# Swaps in a nanobody against the double-stranded DNA deaminase immunity protein

The target is the double-stranded DNA deaminase immunity protein of *Burkholderia cenocepacia*.

Target sequence: MYADDFDGEIEIDEVDSLVEFLSRRPAFDANNFVLTFEESGFPQLNIFAKNDIAVVYYMDIGENFVSKGNSASGGTEKFYENKLGGEVDLSKDCVVSKEQMIEAAKQFFATKQRPEQLTWSEL

Starting nanobody, numbered sequentially along the chain: QVQLQESGGGLVQPGGSLRLSCAASGFTISEYYMYWVRQAPEKGLEWVSTITSNGSRTYYKDSVKGRFTVSRDNAKNTLYLQMNSLKPEDAAQYYCATIKRGPGFRLYRGQGTQVTVSS

The predicted pose of the binder on its target:
């Protein structure tokens, strides 16, 4: 599986390596991950992570989904696109736990399909 | 303001060559995967090529491998597509693209440039 974060690109062939990679927070206690099996880069998981929270995107050309959390509070949470910053405010309604993000990524690693362990909103 | 502007399209004969350019402004392309996609009348939006953020890896749709070359010039903040041995089936509107991350997360592309291959 091809993988990318703030520090660059690696290949991941084992689930334990995936879990370790998804725990990395190189800057701002944050990361942004791209996970894909395809040279095109699609379909992919695109993940904003900060501390113990995340927002997960499942993306294909012409078809995009975002994680749906259980929060009803409204408002936004700040994430980062790269290790130089690139601040982005995302809806708290999309926020999931780090544990939910890791389990979704493990299911994508196993199935190459949109993870069923998350609830999704179509974009 | 993020902008992508494609250029270099035109009319060519089968077997001809074109070089497409994509000038980026409002962001630094060196931190992003960049894509070439195309849209032909009988097909929806089609992936053509991917280049990694540092340019270390390039990927191509099978039908264009060996004929098309994607490259980037980080000093000019510009993406290129060299298209050789053009075929009638390559005729399309060509777009450079990136994935805009953040609110309304989607494939971000320019207005495109038309490639026409005469029969």
């Amino acid at each position: 599986m091809y993988a990318d974060d703030f520090d660059g690109e690696i290949e991941i062939d084992e689930v334990d390596s995936l879990v370790e990679f998804l725990s990395r927070r190189p800057a701002f206690d944050a990361n942004n991950f791209v996970l894909t099996f395809e040279e095109s880069g699609f379909p992919q998981l695109n993940i904003f992570a900060k501390n113990d929270i995340a927002v997960v995107y499942y993306m294909d050309i012409g078809e995009n989904f975002v994680s749906k959390g259980n929060s009803a509070s409204g408002g936004t949470e700040k994430f980062y696109e790269n290790k130089l910053g690139g601040e982005v405010d995302l809806s708290k309604d999309c926020v999931v736990s780090k544990e939910q993000m890791i389990e979704a990524a493990k299911q994508f690693f196993a199935t190459k399909q949109r993870p069923e362990q998350l609830t999704w909103s179509e974009l | 303001q993020v902008q992508l502007q494609e250029s270099g399209g035109g009319l060519v004969q089968p077997g001809g060559s074109l070089r497409l350019s994509c000038a980026a402004s409002g962001f630094t392309i060196s931190e992003y995967y960049m894509y070439w996609v195309r849209q032909a009348p009988e097909k929806g939006l089609e992936w053509v090529s991917t280049i990694t953020s540092n340019g270390s890896r390039t990927y191509y749709k099978d039908s264009v491998k060996g004929r098309f070359t994607v490259s980037r010039d980080n000093a000019k903040n510009t993406l290129y597509l060299q298209m050789n041995s053009l075929k009638p089936e390559d005729a399309a509107q060509y777009y450079c693209a990136t994935i805009k991350r953040g609110p309304g997360f989607r494939l971000y592309r320019g207005q495109g440039t038309q490639v026409t291959v005469s029969s």

All structures and binding effects here are inferred by computation, not measured.

## Trial 1: T52N and G102Y

The T52N/G102Y variant is predicted to keep the starting binder's poor affinity. The swaps add an amide to CDR2 and an aromatic ring to CDR3, but neither version settles convincingly on the target. The start remains the running best.

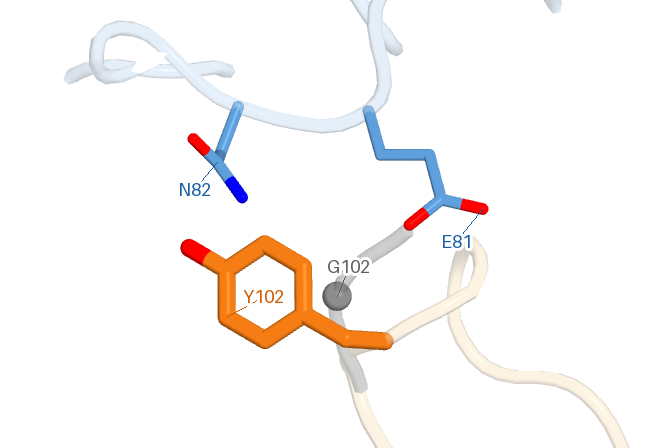
G102Y, with the old binder overlaid on the new pose, shows the old residue in gray, the new in orange, and target E81 and N82 in blue. Only one of the repeated predictions is pictured each time, with dashes for its possible hydrogen bonds; the text goes by what most predictions agree on, which may be fewer bonds.

## Trial 2: S56G and K100G

If S56G and K100G are introduced, the computed verdict is no change: binding stays poor. The glycines remove a CDR2 hydroxyl and a CDR3 positive charge and allow more backbone freedom. No reliable binding mode emerges, and both are dropped.

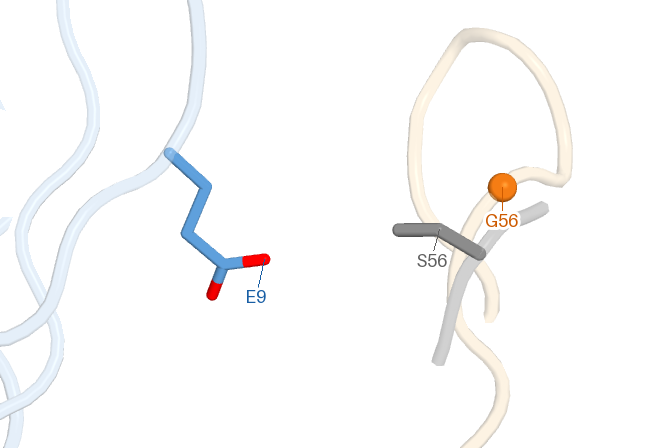
Binder S56G is shown with target E9.

## Trial 3: Y33D and S53G

There is reason to expect that Y33D with S53G makes binding neither stronger nor weaker. CDR1 trades a ring for a carboxylate and CDR2 loses a hydroxyl. The binder's placement stays uncertain, so the start is retained.

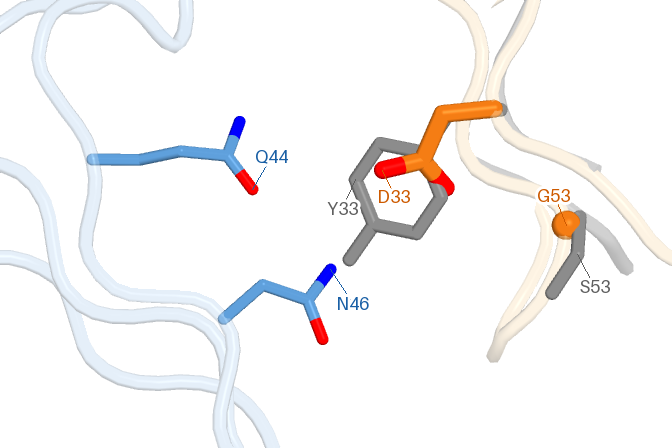
Y33D and S53G appear with target Q44 and N46, the old binder overlaid on the new pose.

## Trial 4: G102I and F105L

Under G102I and F105L, the modelled interaction is unaffected and still poor. Both put branched aliphatic side chains into CDR3, but this pairing yields no trustworthy contacts and is set aside.

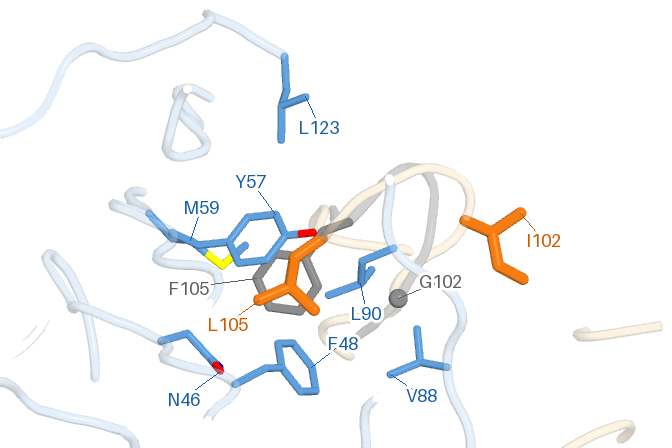
F105L and G102I are drawn with target residues including F48, Y57, M59 and V88.

## Trial 5: E31A and R101Y

Assessed for binding, the E31A/R101Y variant is predicted to do as poorly as the running best. Removing a negative charge from CDR1 and a positive one from CDR3 leaves the docking unresolved. Neither swap is kept.

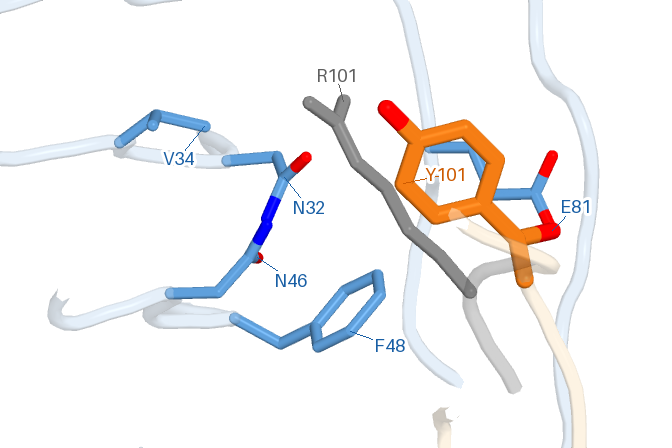
R101Y is shown with target N32, V34, N46, F48 and E81.

## Trial 6: F105M and R106L

With F105M and R106L, the binder appears in the model to bind more tightly, and becomes the running best.

A defined pose now emerges. In CDR3, M105 lies against target F48, Y57 and M59, a largely hydrophobic patch on the strands, while binder L106 meets target L123. Flexible methionine may fit where a rigid ring does not, and leucine may suit a nonpolar neighbour better than arginine does. The swaps arrive together, so neither takes sole credit.

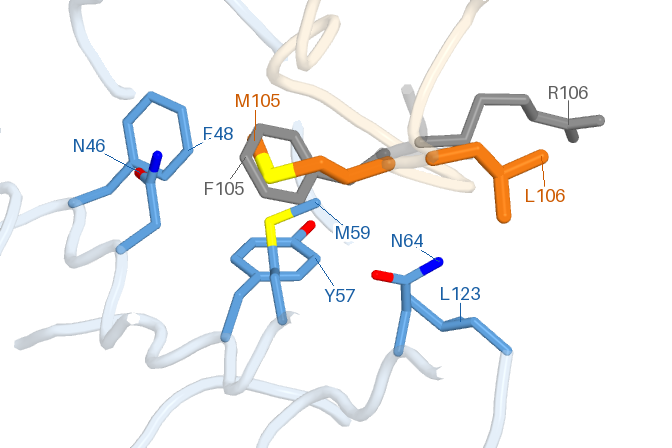
F105M and R106L appear with target residues including F48, Y57, M59 and L123.

## Trial 7: T50K, R101T and G102W

The T50K/R101T/G102W variant probably loses affinity, according to the prediction, and is not kept.

In the running best, T50 in CDR2 hydrogen-bonds to the backbone of target S40. In CDR3, R101 hydrogen-bonds to target N32 and leans on F48 and E81, while the binder's G102 backbone bonds to target Y57. After the swaps, the pose is uncertain. Lysine and tryptophan may crowd places where small residues approach closely, though losing the arginine could also matter.

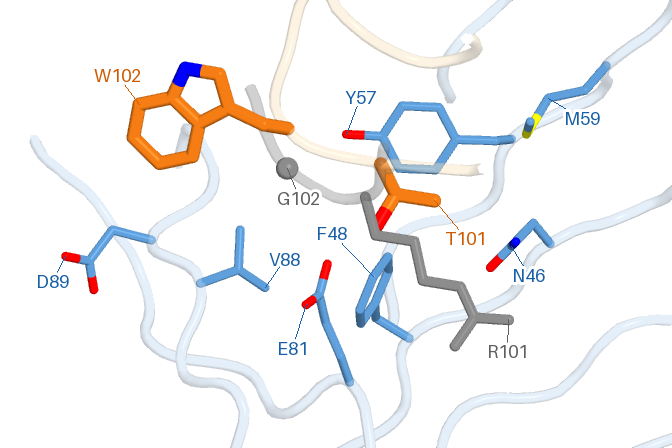
R101T and G102W are drawn with target residues including F48, Y57, E81 and V88.

## Trial 8: R57I and P103T

If R57I and P103T are introduced, the predicted verdict is essentially no change, and the running best stands.

Binder R57, in CDR2, forms a salt bridge with target E9 that isoleucine cannot make. P103, in CDR3, rests on target L90. The variant cannot be placed reliably, so contacts do not explain why it fares similarly.

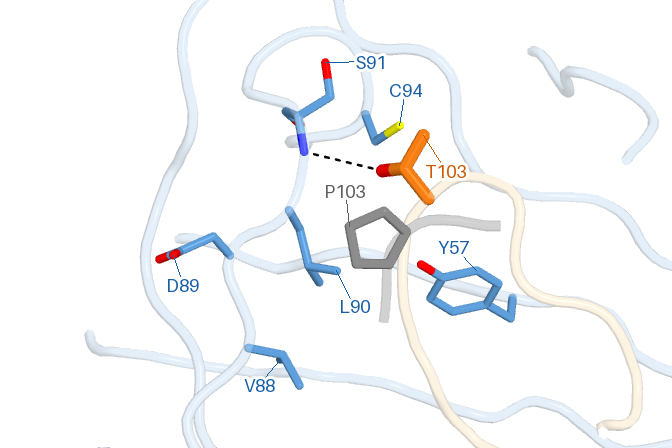
P103T is shown with target residues including Y57, V88 and L90.

## Trial 9: Y33A, Y59N and M105K

There is reason to expect that Y33A, Y59N and M105K together leave binding about as strong. They are not carried forward.

Beforehand, Y33 in CDR1 hydrogen-bonds to target E9, Y59 in CDR2 lies against target E39, and M105 in CDR3 covers the hydrophobic patch. Lysine seems ill suited to that patch, and the pose becomes doubtful, so the even outcome is unexplained.

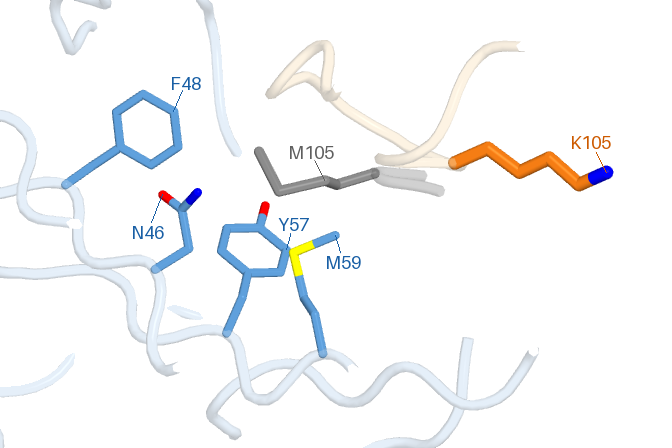
M105K appears with target N46, F48, Y57 and M59.

## Trial 10: R101Y and M105F

Under R101Y and M105F, predicted binding is largely unaffected, and the running best stays.

Both old CDR3 residues touch target F48. Rings could in principle stack there, but this aromatic pair brings no advantage and leaves the binder without a well-defined position.

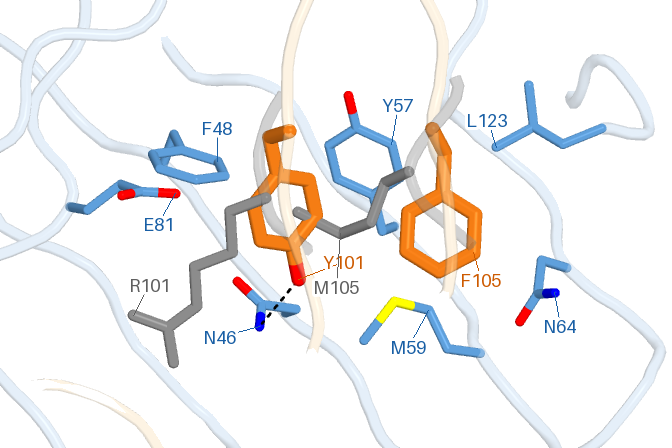
R101Y and M105F are drawn with target residues including F48, Y57, M59 and E81.

## Trial 11: R101L and M105L

Assessed for binding, the R101L/M105L variant is predicted to hold the target slightly more strongly than the running best, which it replaces.

In CDR3, L101 gives up the hydrogen bond to target N32, keeps contact with F48 and E81, and reaches V88. Binder L105 retains target Y57 and M59, exchanges F48 for N46, and hydrogen-bonds through its own backbone to Y57. The leucines plausibly fit this strand surface a little better. Context seems to matter, since L105 brings no gain alongside G102I in trial 4.

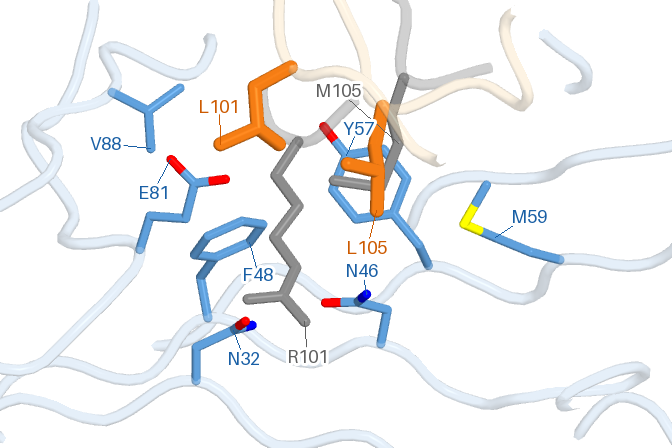
R101L and M105L are shown with target N32, N46, F48, Y57, M59, E81 and V88.

## Trial 12: I99L and G102L

With I99L and G102L, the modelled binder appears to bind less tightly, so both CDR3 swaps are dropped.

Binder I99 nestles against target F42 and M59, whereas binder G102 has no lasting partner. The variant has no dependable pose. Moving the side-chain branch at 99 may spoil the fit, or the loop may need glycine's flexibility at 102; the trial cannot separate these.

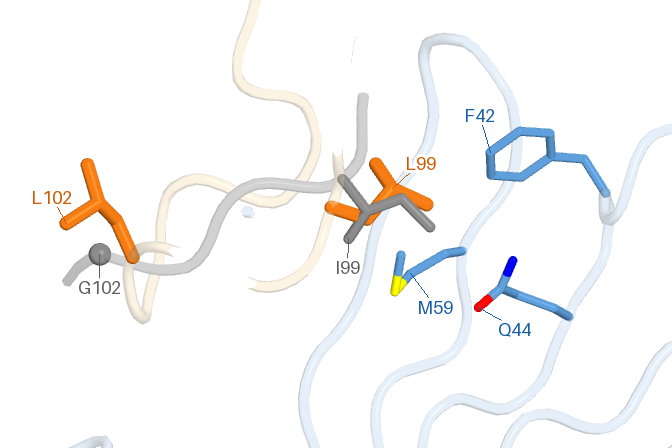
I99L and G102L appear with target F42, Q44 and M59.

## Trial 13: Y33K and Y35D

The Y33K/Y35D variant is predicted to lose a great deal of affinity and is discarded.

In the running best's CDR1, Y33 hydrogen-bonds to target E9 and Y35 sits against target F42. With the swaps, the docking becomes unclear. Other variants lacking Y33 show no such drop, which casts suspicion on placing a carboxylate beside the nonpolar F42 ring. Lysine at 33 may contribute too.

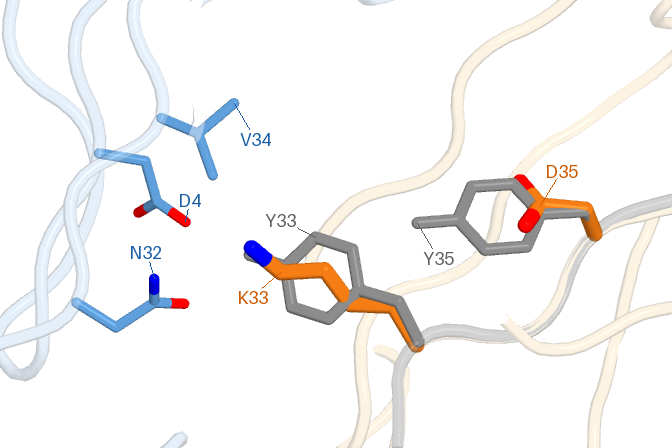
Y33K and Y35D are drawn with target D4, N32 and V34, the old binder overlaid on the new pose.

## Trial 14: T50N, G104M and L106V

If T50N, G104M and L106V are introduced, the computed verdict for binding is probable impairment. The running best is unchanged.

In CDR2, N50 bonds to the backbone of target E39 instead of S40. In CDR3, G104 only grazes target Y57, whereas M104 lies against target L123. Binder V106, like the leucine before it, just brushes target M59. Elsewhere, the salt bridge from binder R57 to target E9 disappears. The disturbance around CDR2 may outweigh the added hydrophobic contact.

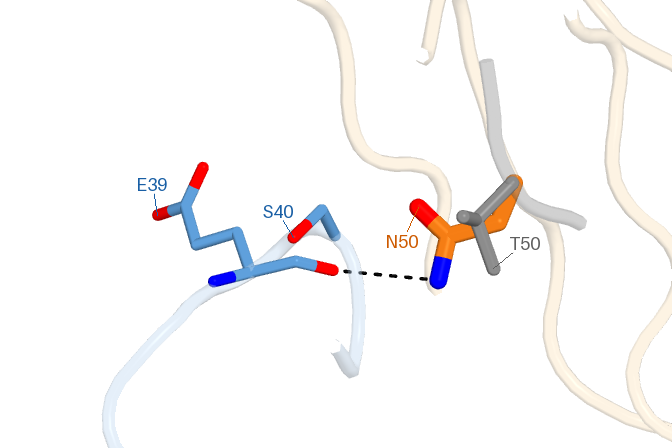
T50N is shown with target E39 and S40.

## Trial 15: E31D, Y33D and G55S

There is reason to expect that E31D, Y33D and G55S make binding neither appreciably stronger nor weaker. The variant is not adopted.

Positions 31 in CDR1 and 55 in CDR2 have no persistent target contact before or after. Binder D33 loses the tyrosine's hydrogen bond to target E9. Meanwhile, binder L101 gains contact with target M59, and binder P103 with target L90. These gains may offset the loss, or that bond may be worth little.

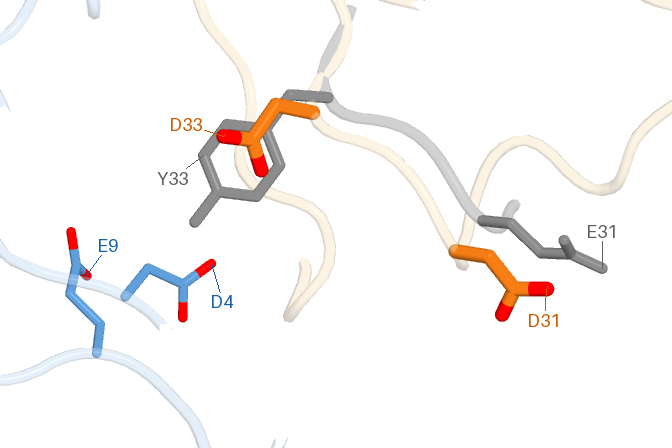
Y33D and E31D appear with target D4 and E9.

## Trial 16: Y33D, P103N and L106H

Under Y33D, P103N and L106H, interaction with the target is predicted to be strongly favoured. This becomes the running best.

Direct contacts do not explain the large gain. In CDR1, D33 again gives up the bond to target E9. In CDR3, neither P103 nor N103 engages the target consistently, and H106 skims target M59 much as leucine does. Replacing proline could relax the loop, and histidine may tolerate solvent better, but both ideas are conjecture. Y33D brings no gain with its partners in trial 15, which hints at a role for the CDR3 swaps without isolating either.

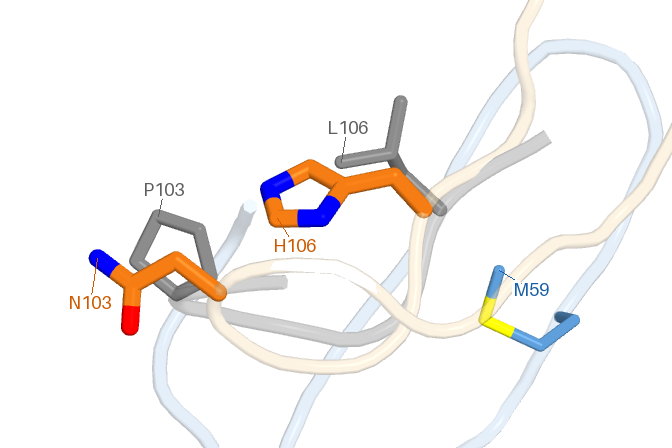
L106H and P103N are drawn with target M59.

## Trial 17: N54Y and Y59H

Assessed for binding, the N54Y/Y59H variant is predicted to roughly match the running best, which stays in place.

Both swaps lie in CDR2. Y54 loses the asparagine's hydrogen bond to target E9, while binder H59 keeps the contact with target E39 and adds a hydrogen bond to it. The polar loss and gain may cancel.

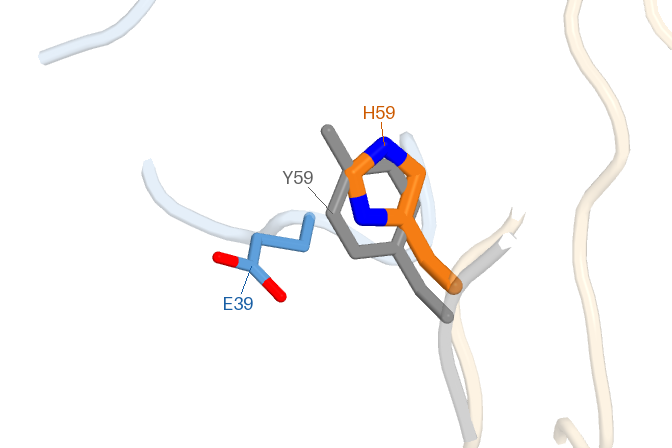
Y59H is shown with target E39.

## The resulting design

The overall best comes from trial 16. Relative to the start, it carries Y33D, R101L, P103N, F105L and R106H. It is predicted to bind far better, with a confidently modelled interface.

Final sequence: QVQLQESGGGLVQPGGSLRLSCAASGFTISEYDMYWVRQAPEKGLEWVSTITSNGSRTYYKDSVKGRFTVSRDNAKNTLYLQMNSLKPEDAAQYYCATIKLGNGLHLYRGQGTQVTVSS

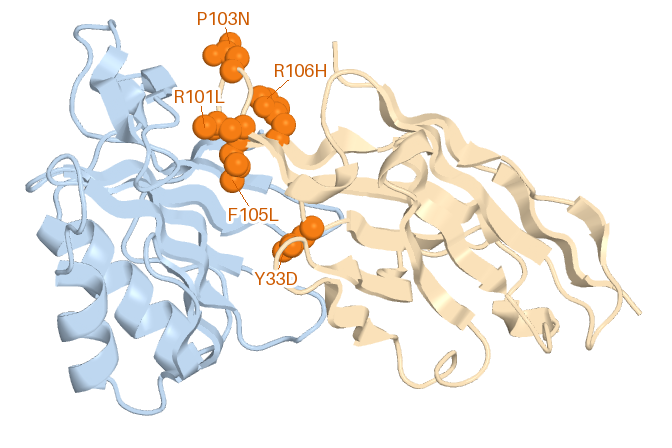
The whole final complex shows the target in pale blue and the binder in pale orange, with side chains that differ from the start as orange spheres.

## What this target wants from a binder

The predictions favour aliphatic CDR3 side chains against the target's strands and nearby F42. Binder I99 meets target F42 and M59; binder L101 meets target F48, E81 and V88; and binder L105 meets target N46, Y57 and M59, adding a backbone hydrogen bond to Y57. The binder's Y35 ring and L107 also cover target F42, while framework L45 and W47 touch target I61 and S40, respectively.

In CDR2, the favoured design uses polar residues: a small T50 bonding to the target's S40 backbone, a positive R57 pairing with target E9, and a ring at 59 against target E39. Hydrogen bonds to E9 from binder positions 33 and 54 appear dispensable. The predictions also favour D33, N103 and H106 as a set, although these residues have little direct contact with the target.

The combination most to avoid is Y33K with Y35D, followed by I99L with G102L. Variants that enlarge T50 together with a CDR3 glycine are probably unfavourable as well. Because these swaps come in groups, the warnings apply to the combinations rather than to any single residue.